# Editing a nanobody against a DUF2147 domain-containing protein

The target is a DUF2147 domain-containing protein from Hyphomicrobiales.

Target sequence: MRVASATLVAVGILSSGGAWASPEKMTGTWSRGDGLAAVRINKCGAAICAVNTWVKDPSNGEKVGDRLVMNVSPKEDGKLSGTAFDPQRNLTYRIDISVADQSMKTRGCVLGGLLCKSVGWTKQ

Starting nanobody (both chains are numbered sequentially): QGQLVESGGGLVQPGGSLRLSCADAGDIFGESLLAWYRQAPGKERELVARISAERITDYADFVKGRFTISRDNAKSTLYLQMNSLKPEDTAMYYCARYGLGYSPSYIYEYWGQGTRVTVSA

Backbone model:
């Protein structure tokens, strides 16, 4: 008689991780925590694109249709990290993203990390 | 409406010291990149030092260890300790605050009115 045991489950290992960083969780429409803008995020080729869908006050240069092109990948700390390109301003920055089902935090940095901004987002 | 207000300038002999302060009532001081600039008569404004929100510092080459930039986020105050002052340090000194907007982002800046430093025998 053999116990076959088993095995293995190795399976449980696949998804029992803690917070996982998945670019697919970024897809959707997100309200910015300051209440002044919303974006739609979708894949765009190998990148992730965010497009402004609503802007409360366009007089400061932010407009509906503005886009951000992100190239991010999972990192060991459970975040997504990489670059964000703003073609409207010809500006590239480093970006770190923590994303969950209904919330997201982004931190963008320019000037070699000397100037950063952290932003919270809520999924609509 | 935060305003940047410099103080601590004055007349000092060569080799002396001054401590400049820049007070800021702005809501976003703690995430800002802060800097000191100076402008001598007939010259363009030039960076003296800057300090990030994480207190990473960057100094112009002419400082050569004589000046120290620091920030006290609880008091919303930026400092420049200036030691071993030379006549060439005579200038109007300005503080600046830089912030980064939201995504899509942009850099914005605010400046103080300046405080005069005169180094003469």
């Amino acid at each position: 008689m053999r116990v076959a045991s088993a095995t293995l489950v190795a399976v449980g290992i696949l998804s029992s991780g803690g917070a996982w960083a998945s670019p697919e969780k970024m897809t959707g429409t997100w309200s910015r925590g300051d209440g002044l803008a919303a974006v739609r995020i979708n894949k765009c080729g190998a990148a992730i694109c965010a497009v402004n869908t609503w802007v409360k006050d366009p007089s400061n240069g932010e407009k509906v249709g503005d886009r951000l092109v992100m190239n991010v990948s999972p990192k060991e700390d459970g975040k997504l990290s990489g670059t964000a390109f703003d073609p409207q301003r010809n500006l590239t920055y480093r970006i770190d993203i923590s994303v969950a089902d209904q919330s997201m935090k982004t931190r963008g940095c320019v000037l070699g990390g000397l100037l950063c901004k952290s932003v919270g987002w809520t999924k609509q | 409406q935060g305003q940047l207000v410099e103080s601590g300038g004055g007349l000092v002999q060569p080799g002396g010291s001054l401590r400049l302060s820049c007070a800021d009532a702005g809501d976003i001081f703690g995430e800002s990149l802060l800097a000191w600039y100076r402008q001598a008569p007939g010259k363009e404004r030039e960076l003296v030092a800057r300090i990030s929100a994480e207190r990473i510092t960057d100094y112009a080459d002419f400082v050569k260890g004589r000046f120290t930039i620091s920030r006290d986020n609880a008091k919303s105050t930026l400092y420049l300790q200036m030691n071993s002052l030379k006549p060439e340090d005579t200038a109007m000194y300005y503080c600046a605050r830089y912030g980064l907007g939201y995504s899509p982002s942009y850099i914005y800046e605010y400046w103080g009115q300046g405080t005069r430093v005169t180094v003469s025998a």

All structures and binding effects described here are computed predictions, not laboratory measurements.

## Step 1: Aspartate in place of Leu100

Problem: The starting nanobody is our template. What happens with aspartate in place of Leu100, in its CDR3 loop?

Solution: The predicted effect is strongly negative, and the template stays. Leu100 rests against the target's Leu115, Cys116 and Lys117, whereas the variant has no reliable binding pose. Burying a charge on this largely nonpolar patch probably costs more than the nearby lysine can repay.

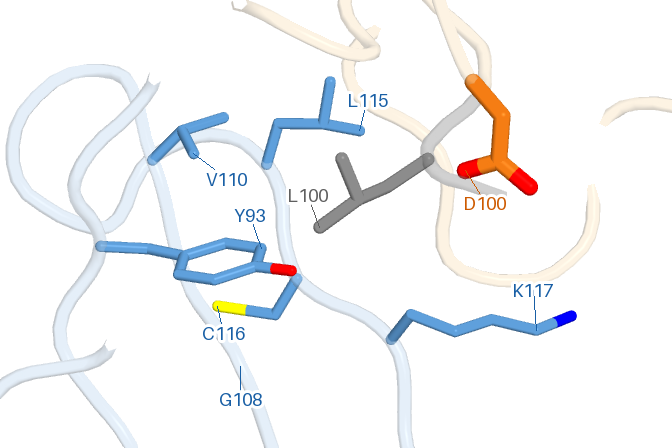
Aspartate (orange, new) in place of Leu100 (gray, old), laid onto the template's pose near target Leu115, Cys116 and Lys117 (blue). The close-ups each come from a single predicted structure, whose polar contacts are dashed; the text follows the consensus of the predictions, so the two can differ.

## Step 2: Phenylalanine in place of Leu33

Problem: How does the design fare with phenylalanine in place of Leu33, in CDR1?

Solution: It comes out behind in the prediction, so leucine remains. Leu33 lies against target Leu114 and Leu115, and with phenylalanine the nanobody cannot be placed with confidence. Both side chains are hydrophobic, which points to size or shape as the difficulty.

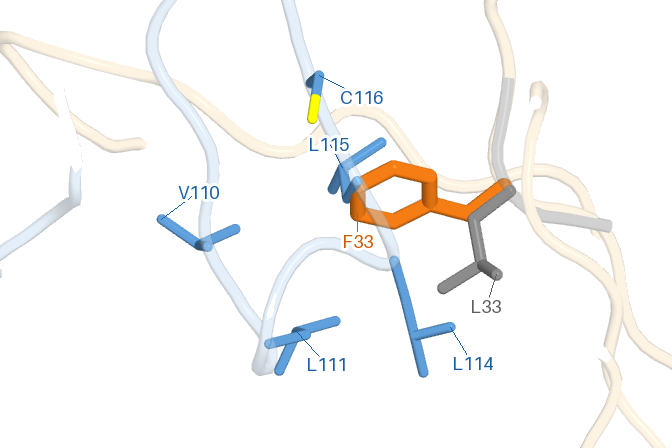
Phenylalanine in place of Leu33, overlaid on the template's pose beside target Leu114 and Leu115.

## Step 3: Asparagine in place of Ser103

Problem: What would you expect from asparagine in place of Ser103, in CDR3?

Solution: The edit is predicted to be beneficial and enters the template. Serine only grazes target Arg32 and Glu62, while the longer asparagine hydrogen-bonds to target Asp86.

Neighboring contacts change too. The binder's Tyr102 trades target Asp34 and Lys117 for Glu62, its Pro104 meets target Gly108, and its Tyr106 hydrogen-bonds to target Arg89. The amide may anchor a better arrangement of the whole loop.

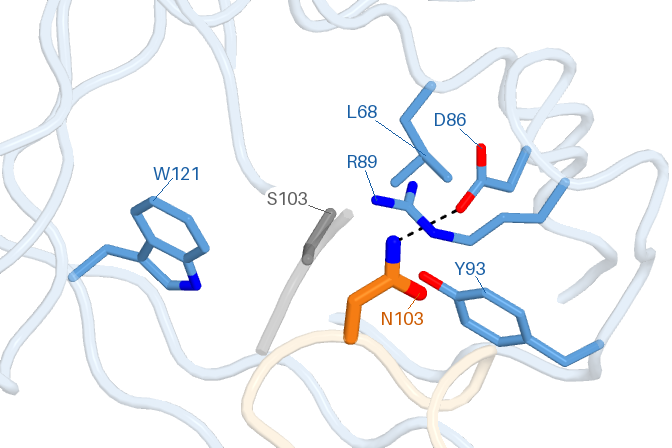
Asparagine in place of Ser103, with target Asp86, Arg89 and Tyr93.

## Step 4: Glutamine in place of Tyr106

Problem: Further along CDR3, what does glutamine in place of Tyr106 do?

Solution: It is predicted to be neutral, and the template keeps tyrosine. Tyr106 both touches and hydrogen-bonds to target Arg89. Glutamine finds no lasting partner, and binder Pro104 also leaves target Gly108. These contacts apparently contribute little.

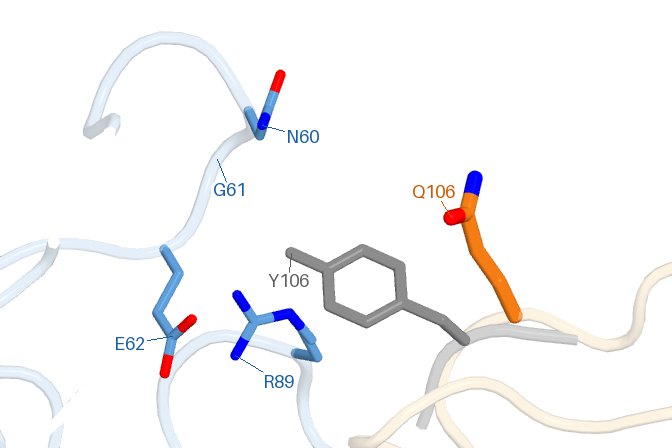
Glutamine in place of Tyr106, near target Glu62 and Arg89.

## Step 5: Threonine in place of Gly99

Problem: What follows from threonine in place of Gly99, early in CDR3?

Solution: The predicted effect is positive, and Thr99 is carried forward. Either residue merely brushes target Leu115, and the gain in contact lies elsewhere, between binder Glu31 and target Ser118. Local contacts do not explain the result, though a branched residue may steady a backbone that glycine leaves flexible.

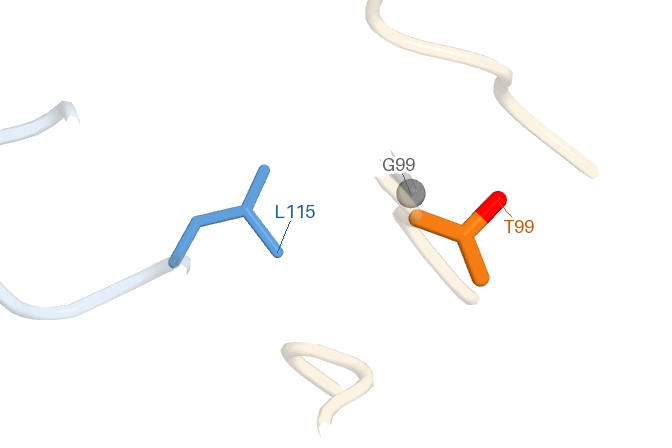
Threonine in place of Gly99, beside target Leu115.

## Step 6: Lysine in place of Asn103

Problem: How does CDR3 respond to a positive charge, with lysine in place of Asn103?

Solution: The variant comes out level in the prediction, so asparagine stays. The hydrogen bond to target Asp86 becomes a salt bridge with the same residue. This carboxylate seems equally well served by a neutral donor or a charged one.

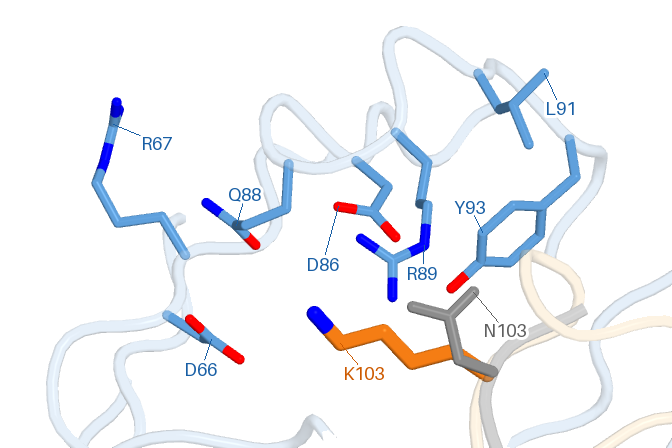
Lysine in place of Asn103, with target Asp86 and Arg89.

## Step 7: Isoleucine in place of Leu100

Problem: What is the effect of an isomer in CDR3, isoleucine in place of Leu100?

Solution: The predicted effect is neutral, and leucine is retained. Both contact target Val110, Leu115, Cys116 and Lys117, suggesting that similar size and hydrophobicity suffice. Elsewhere, binder Tyr102 gains a hydrogen bond to target Glu62, binder Tyr106 loses its bond to target Arg89, and binder Pro104 shifts from target Gly108 to Val110.

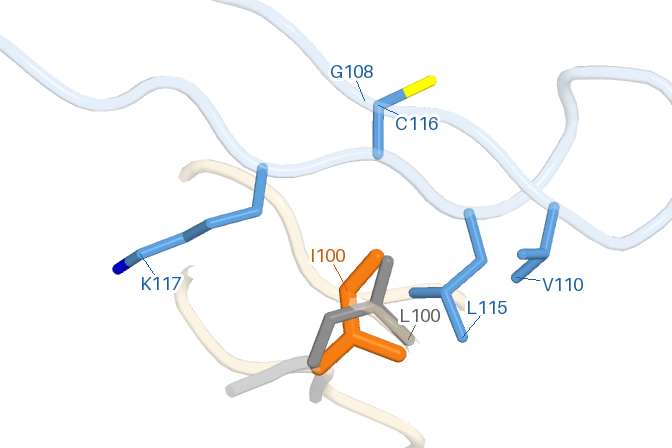
Isoleucine in place of Leu100, with target Val110, Leu115, Cys116 and Lys117.

## Step 8: Tyrosine in place of Ser105

Problem: Where does tyrosine in place of Ser105, in CDR3, leave the design?

Solution: It comes out behind in the prediction and is set aside. Serine hydrogen-bonds to target Asp86 and sits against Arg89, but tyrosine only skims them. Among other shifts, binder Asn103 loses its own bond to Asp86, and binder Pro104 leaves target Tyr93. The large ring probably displaces this part of the loop.

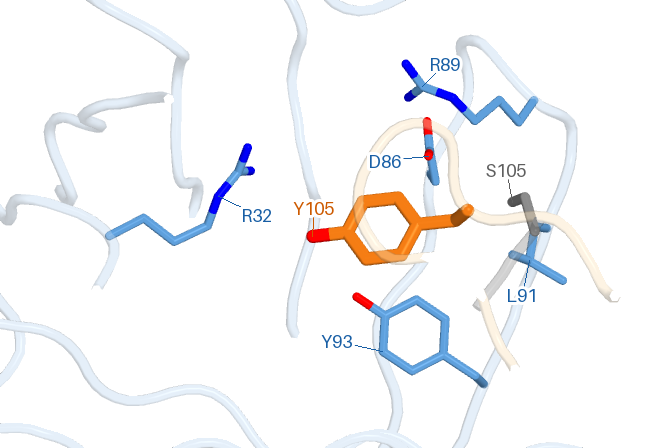
Tyrosine in place of Ser105, near target Asp86, Arg89, Leu91 and Tyr93.

## Step 9: Phenylalanine in place of Asn103

Problem: Suppose CDR3 carries phenylalanine in place of Asn103. What then?

Solution: This edit is predicted to be deleterious and is not kept. The ring reaches target Val39, Ala50, Leu68 and Trp121, and a backbone hydrogen bond forms with target Arg32. However, the bond to Asp86 disappears, as does packing elsewhere against target Ser118, Glu62 and Gly108. The new hydrophobic contacts seemingly cannot make up for the arrangement they disturb.

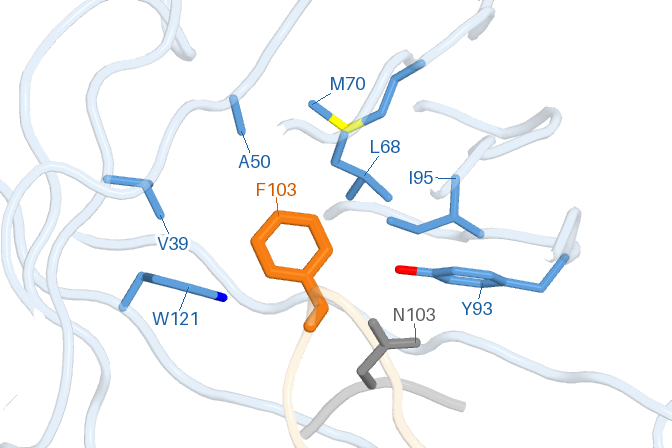
Phenylalanine in place of Asn103, among target Val39, Ala50, Leu68 and Trp121.

## Step 10: Arginine in place of Ile107

Problem: What comes of arginine in place of Ile107, in the binder's CDR3?

Solution: The variant comes out ahead in the prediction and becomes the template. Isoleucine contacts target Leu115, whereas arginine lies against target Val110, and binder Tyr102 gains a hydrogen bond to target Glu62. Arginine may pack with its hydrocarbon stem while leaving its charge in water, though the benefit could also be indirect.

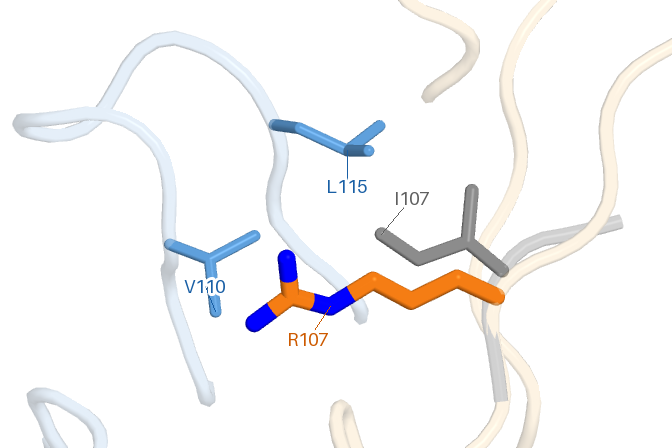
Arginine in place of binder Ile107, with target Val110 and Leu115.

## Step 11: Tyrosine in place of Leu33

Problem: Back in CDR1, how does tyrosine in place of Leu33 fare?

Solution: It is predicted to be strongly deleterious, leaving the template unchanged. Tyrosine keeps target Leu115 but exchanges Leu114 for Leu111. Binder Arg50 also loses Leu114, and binder Glu31 loses its packing against target Lys117 and its bond to the Ser118 backbone. As with phenylalanine, the ring may be too bulky here.

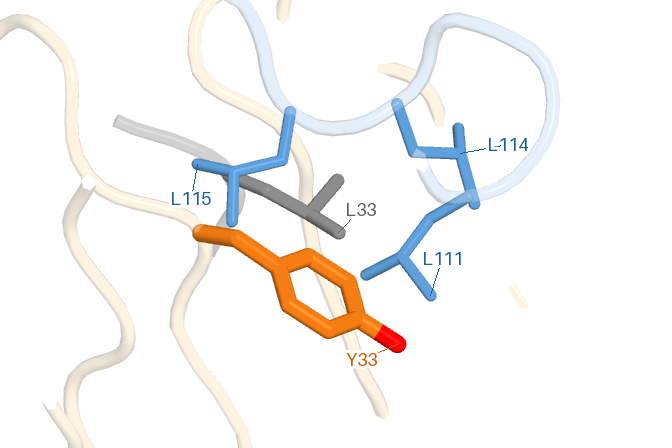
Tyrosine in place of Leu33, beside target Leu111, Leu114 and Leu115.

## Step 12: Phenylalanine in place of Leu100

Problem: What does an aromatic ring do in CDR3, with phenylalanine in place of Leu100?

Solution: The predicted effect is strongly negative, so leucine stays. Phenylalanine retains target Leu115, Cys116 and Lys117, even adding a backbone hydrogen bond to the lysine, but misses Val110. Binder Tyr102 loses its bond to target Glu62, and binder Pro104 leaves target Gly108. Poor fit is plausible, but these modest changes do not explain so large a drop.

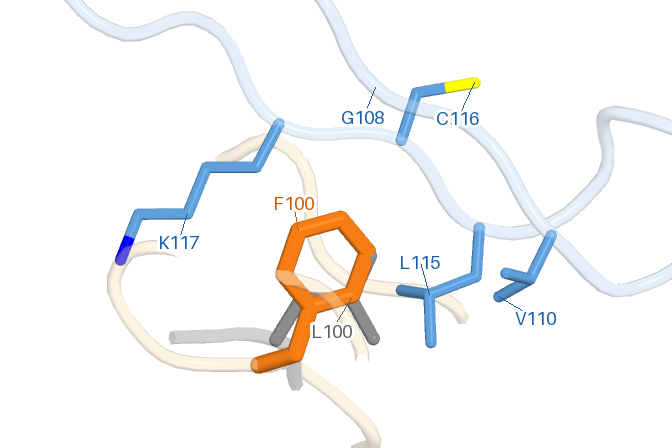
Phenylalanine in place of Leu100, near target Val110, Leu115, Cys116 and Lys117.

## Step 13: Arginine in place of Leu33

Problem: What would you predict for arginine in place of Leu33, in CDR1?

Solution: It comes out far behind in the prediction and is dropped. Where leucine nestles against target Leu114 and Leu115, arginine yields no trustworthy pose. A long, charged side chain probably suits neither the space nor the chemistry of this patch.

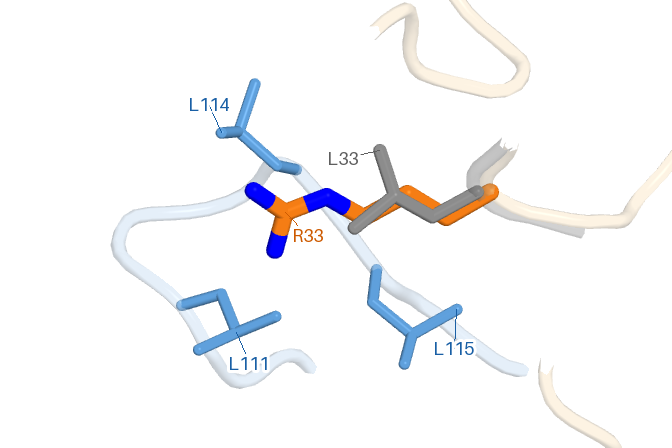
Arginine in place of Leu33, laid onto the template's pose near target Leu111, Leu114 and Leu115.

## Step 14: Aspartate in place of Glu54

Problem: In CDR2, what changes with aspartate in place of Glu54?

Solution: The edit is predicted to be neutral, and glutamate remains. Both acids form a salt bridge with the target's Arg107, whose flexible side chain can presumably accommodate either length.

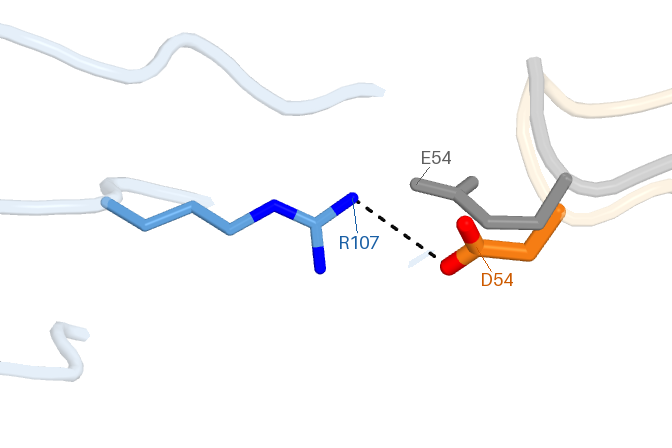
Aspartate in place of Glu54, with the target's Arg107.

## Step 15: Tyrosine in place of Ser52

Problem: Also in CDR2, what results from tyrosine in place of Ser52?

Solution: The predicted effect is large and negative, so the template keeps serine. Ser52 sits against target Leu114, and the variant gives no dependable bound arrangement. There is probably too little room for a ring.

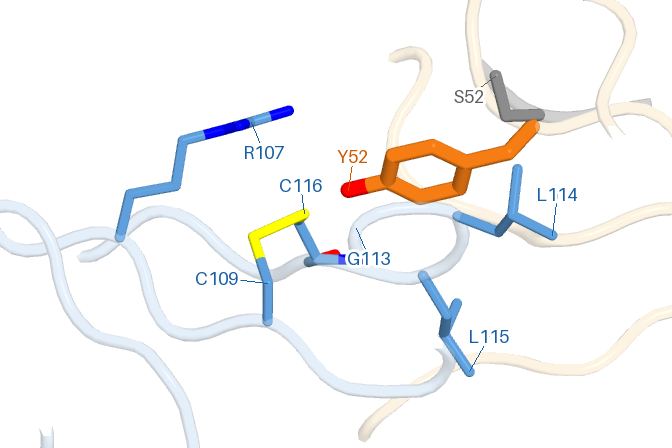
Tyrosine in place of Ser52, overlaid on the template's pose near target Cys109, Gly113 and Leu114.

## Step 16: Isoleucine in place of Ser105

Problem: How does isoleucine in place of Ser105, in CDR3, compare with the template?

Solution: It comes out level in the prediction and is not adopted. Isoleucine gives up the hydrogen bond to target Asp86, keeps Arg89 and adds Leu91, while some packing elsewhere is lost. Unlike tyrosine, it preserves the bond from binder Asn103 to Asp86, which may be why it is tolerated.

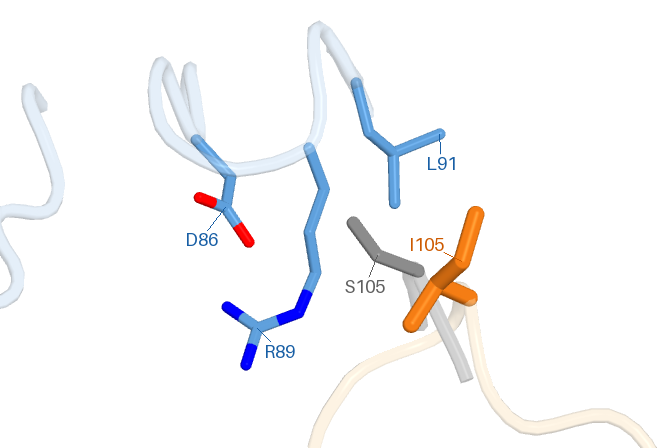
Isoleucine in place of Ser105, with target Asp86, Arg89 and Leu91.

## Step 17: Tyrosine in place of Pro104

Problem: What happens in the middle of CDR3 with tyrosine in place of Pro104?

Solution: The edit is predicted to be deleterious, and proline stays. Tyrosine keeps proline's contacts with target Tyr93 and Gly108, adds Lys117 and Val119, and hydrogen-bonds to target Thr106. Yet binder Asn103 and Ser105 lose their bonds to target Asp86, as does binder Tyr106 to target Arg89. Proline's rigidity may hold these neighbors in position.

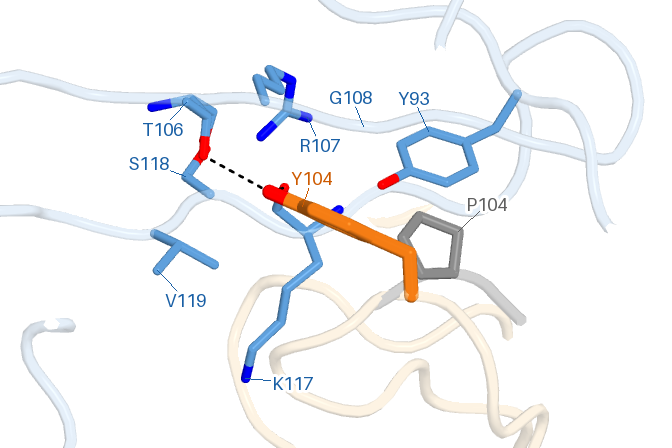
Tyrosine in place of Pro104, among target Tyr93, Thr106, Gly108, Lys117 and Val119.

## Step 18: Lysine in place of Tyr102

Problem: What does lysine in place of Tyr102 do in CDR3?

Solution: The predicted effect is neutral, and tyrosine is retained. Both touch target Arg32 and Glu62, and lysine turns the hydrogen bond with Glu62 into a salt bridge. That gain may be offset by repulsion from Arg32 and by lost contacts, including the bond from binder Asn103 to target Asp86.

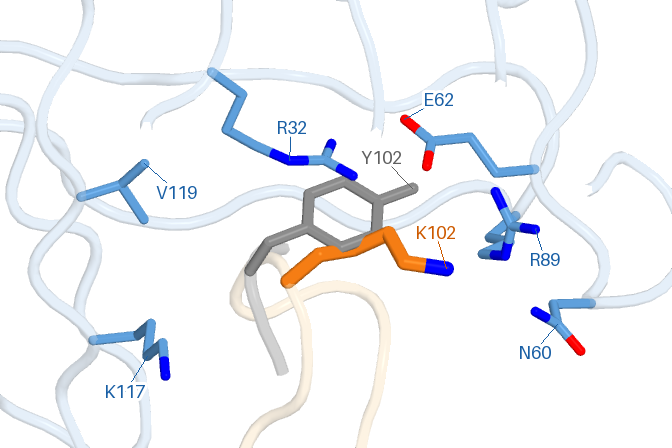
Lysine in place of Tyr102, near target Arg32 and Glu62.

## The resulting design

The best design carries threonine in place of Gly99, asparagine in place of Ser103 and arginine in place of Ile107. It comes out far ahead of the start in the prediction, with a confidently modelled interface.

Final sequence: QGQLVESGGGLVQPGGSLRLSCADAGDIFGESLLAWYRQAPGKERELVARISAERITDYADFVKGRFTISRDNAKSTLYLQMNSLKPEDTAMYYCARYTLGYNPSYRYEYWGQGTRVTVSA

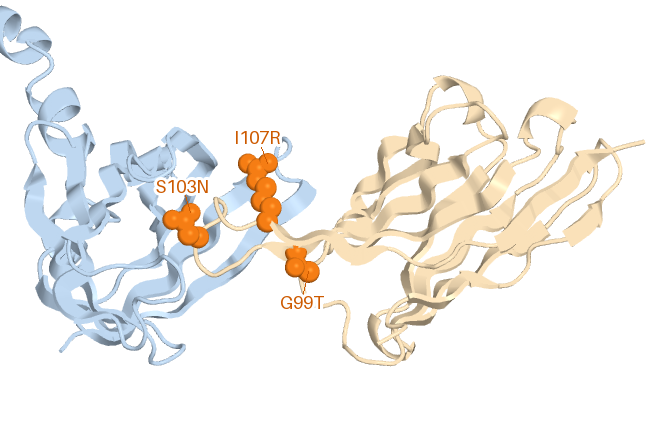
The whole complex, with the target pale blue, the binder pale orange and the side chains that differ from the start as orange spheres.

## What this target wants from a binder

Around target Leu114 and Leu115, the predictions favor medium-sized aliphatic side chains: leucine at binder position 33, and leucine or isoleucine at 100. The aromatic and charged replacements tried at both positions fall behind. Binder Arg50, Ser52 and Ile56 also contact Leu114, and small serine is much preferred to tyrosine at 52. Either acid at 54 pairs with the target's Arg107.

Around target Asp86, the predictions favor a hydrogen-bond donor with enough reach, asparagine or lysine, at binder position 103, followed by proline at 104 and serine or isoleucine at 105. Aromatic edits along this stretch fare worse even when they add contacts, and each costs a bond to Asp86.

Elsewhere in the binder, Thr99 and Arg107 are favored, possibly through their influence on the loop, while 102 accepts lysine and 106 accepts glutamine. Overall, predicted binding favors keeping the aliphatic patch snug, supplying Asp86 with a polar partner, and avoiding new aromatic bulk at either site.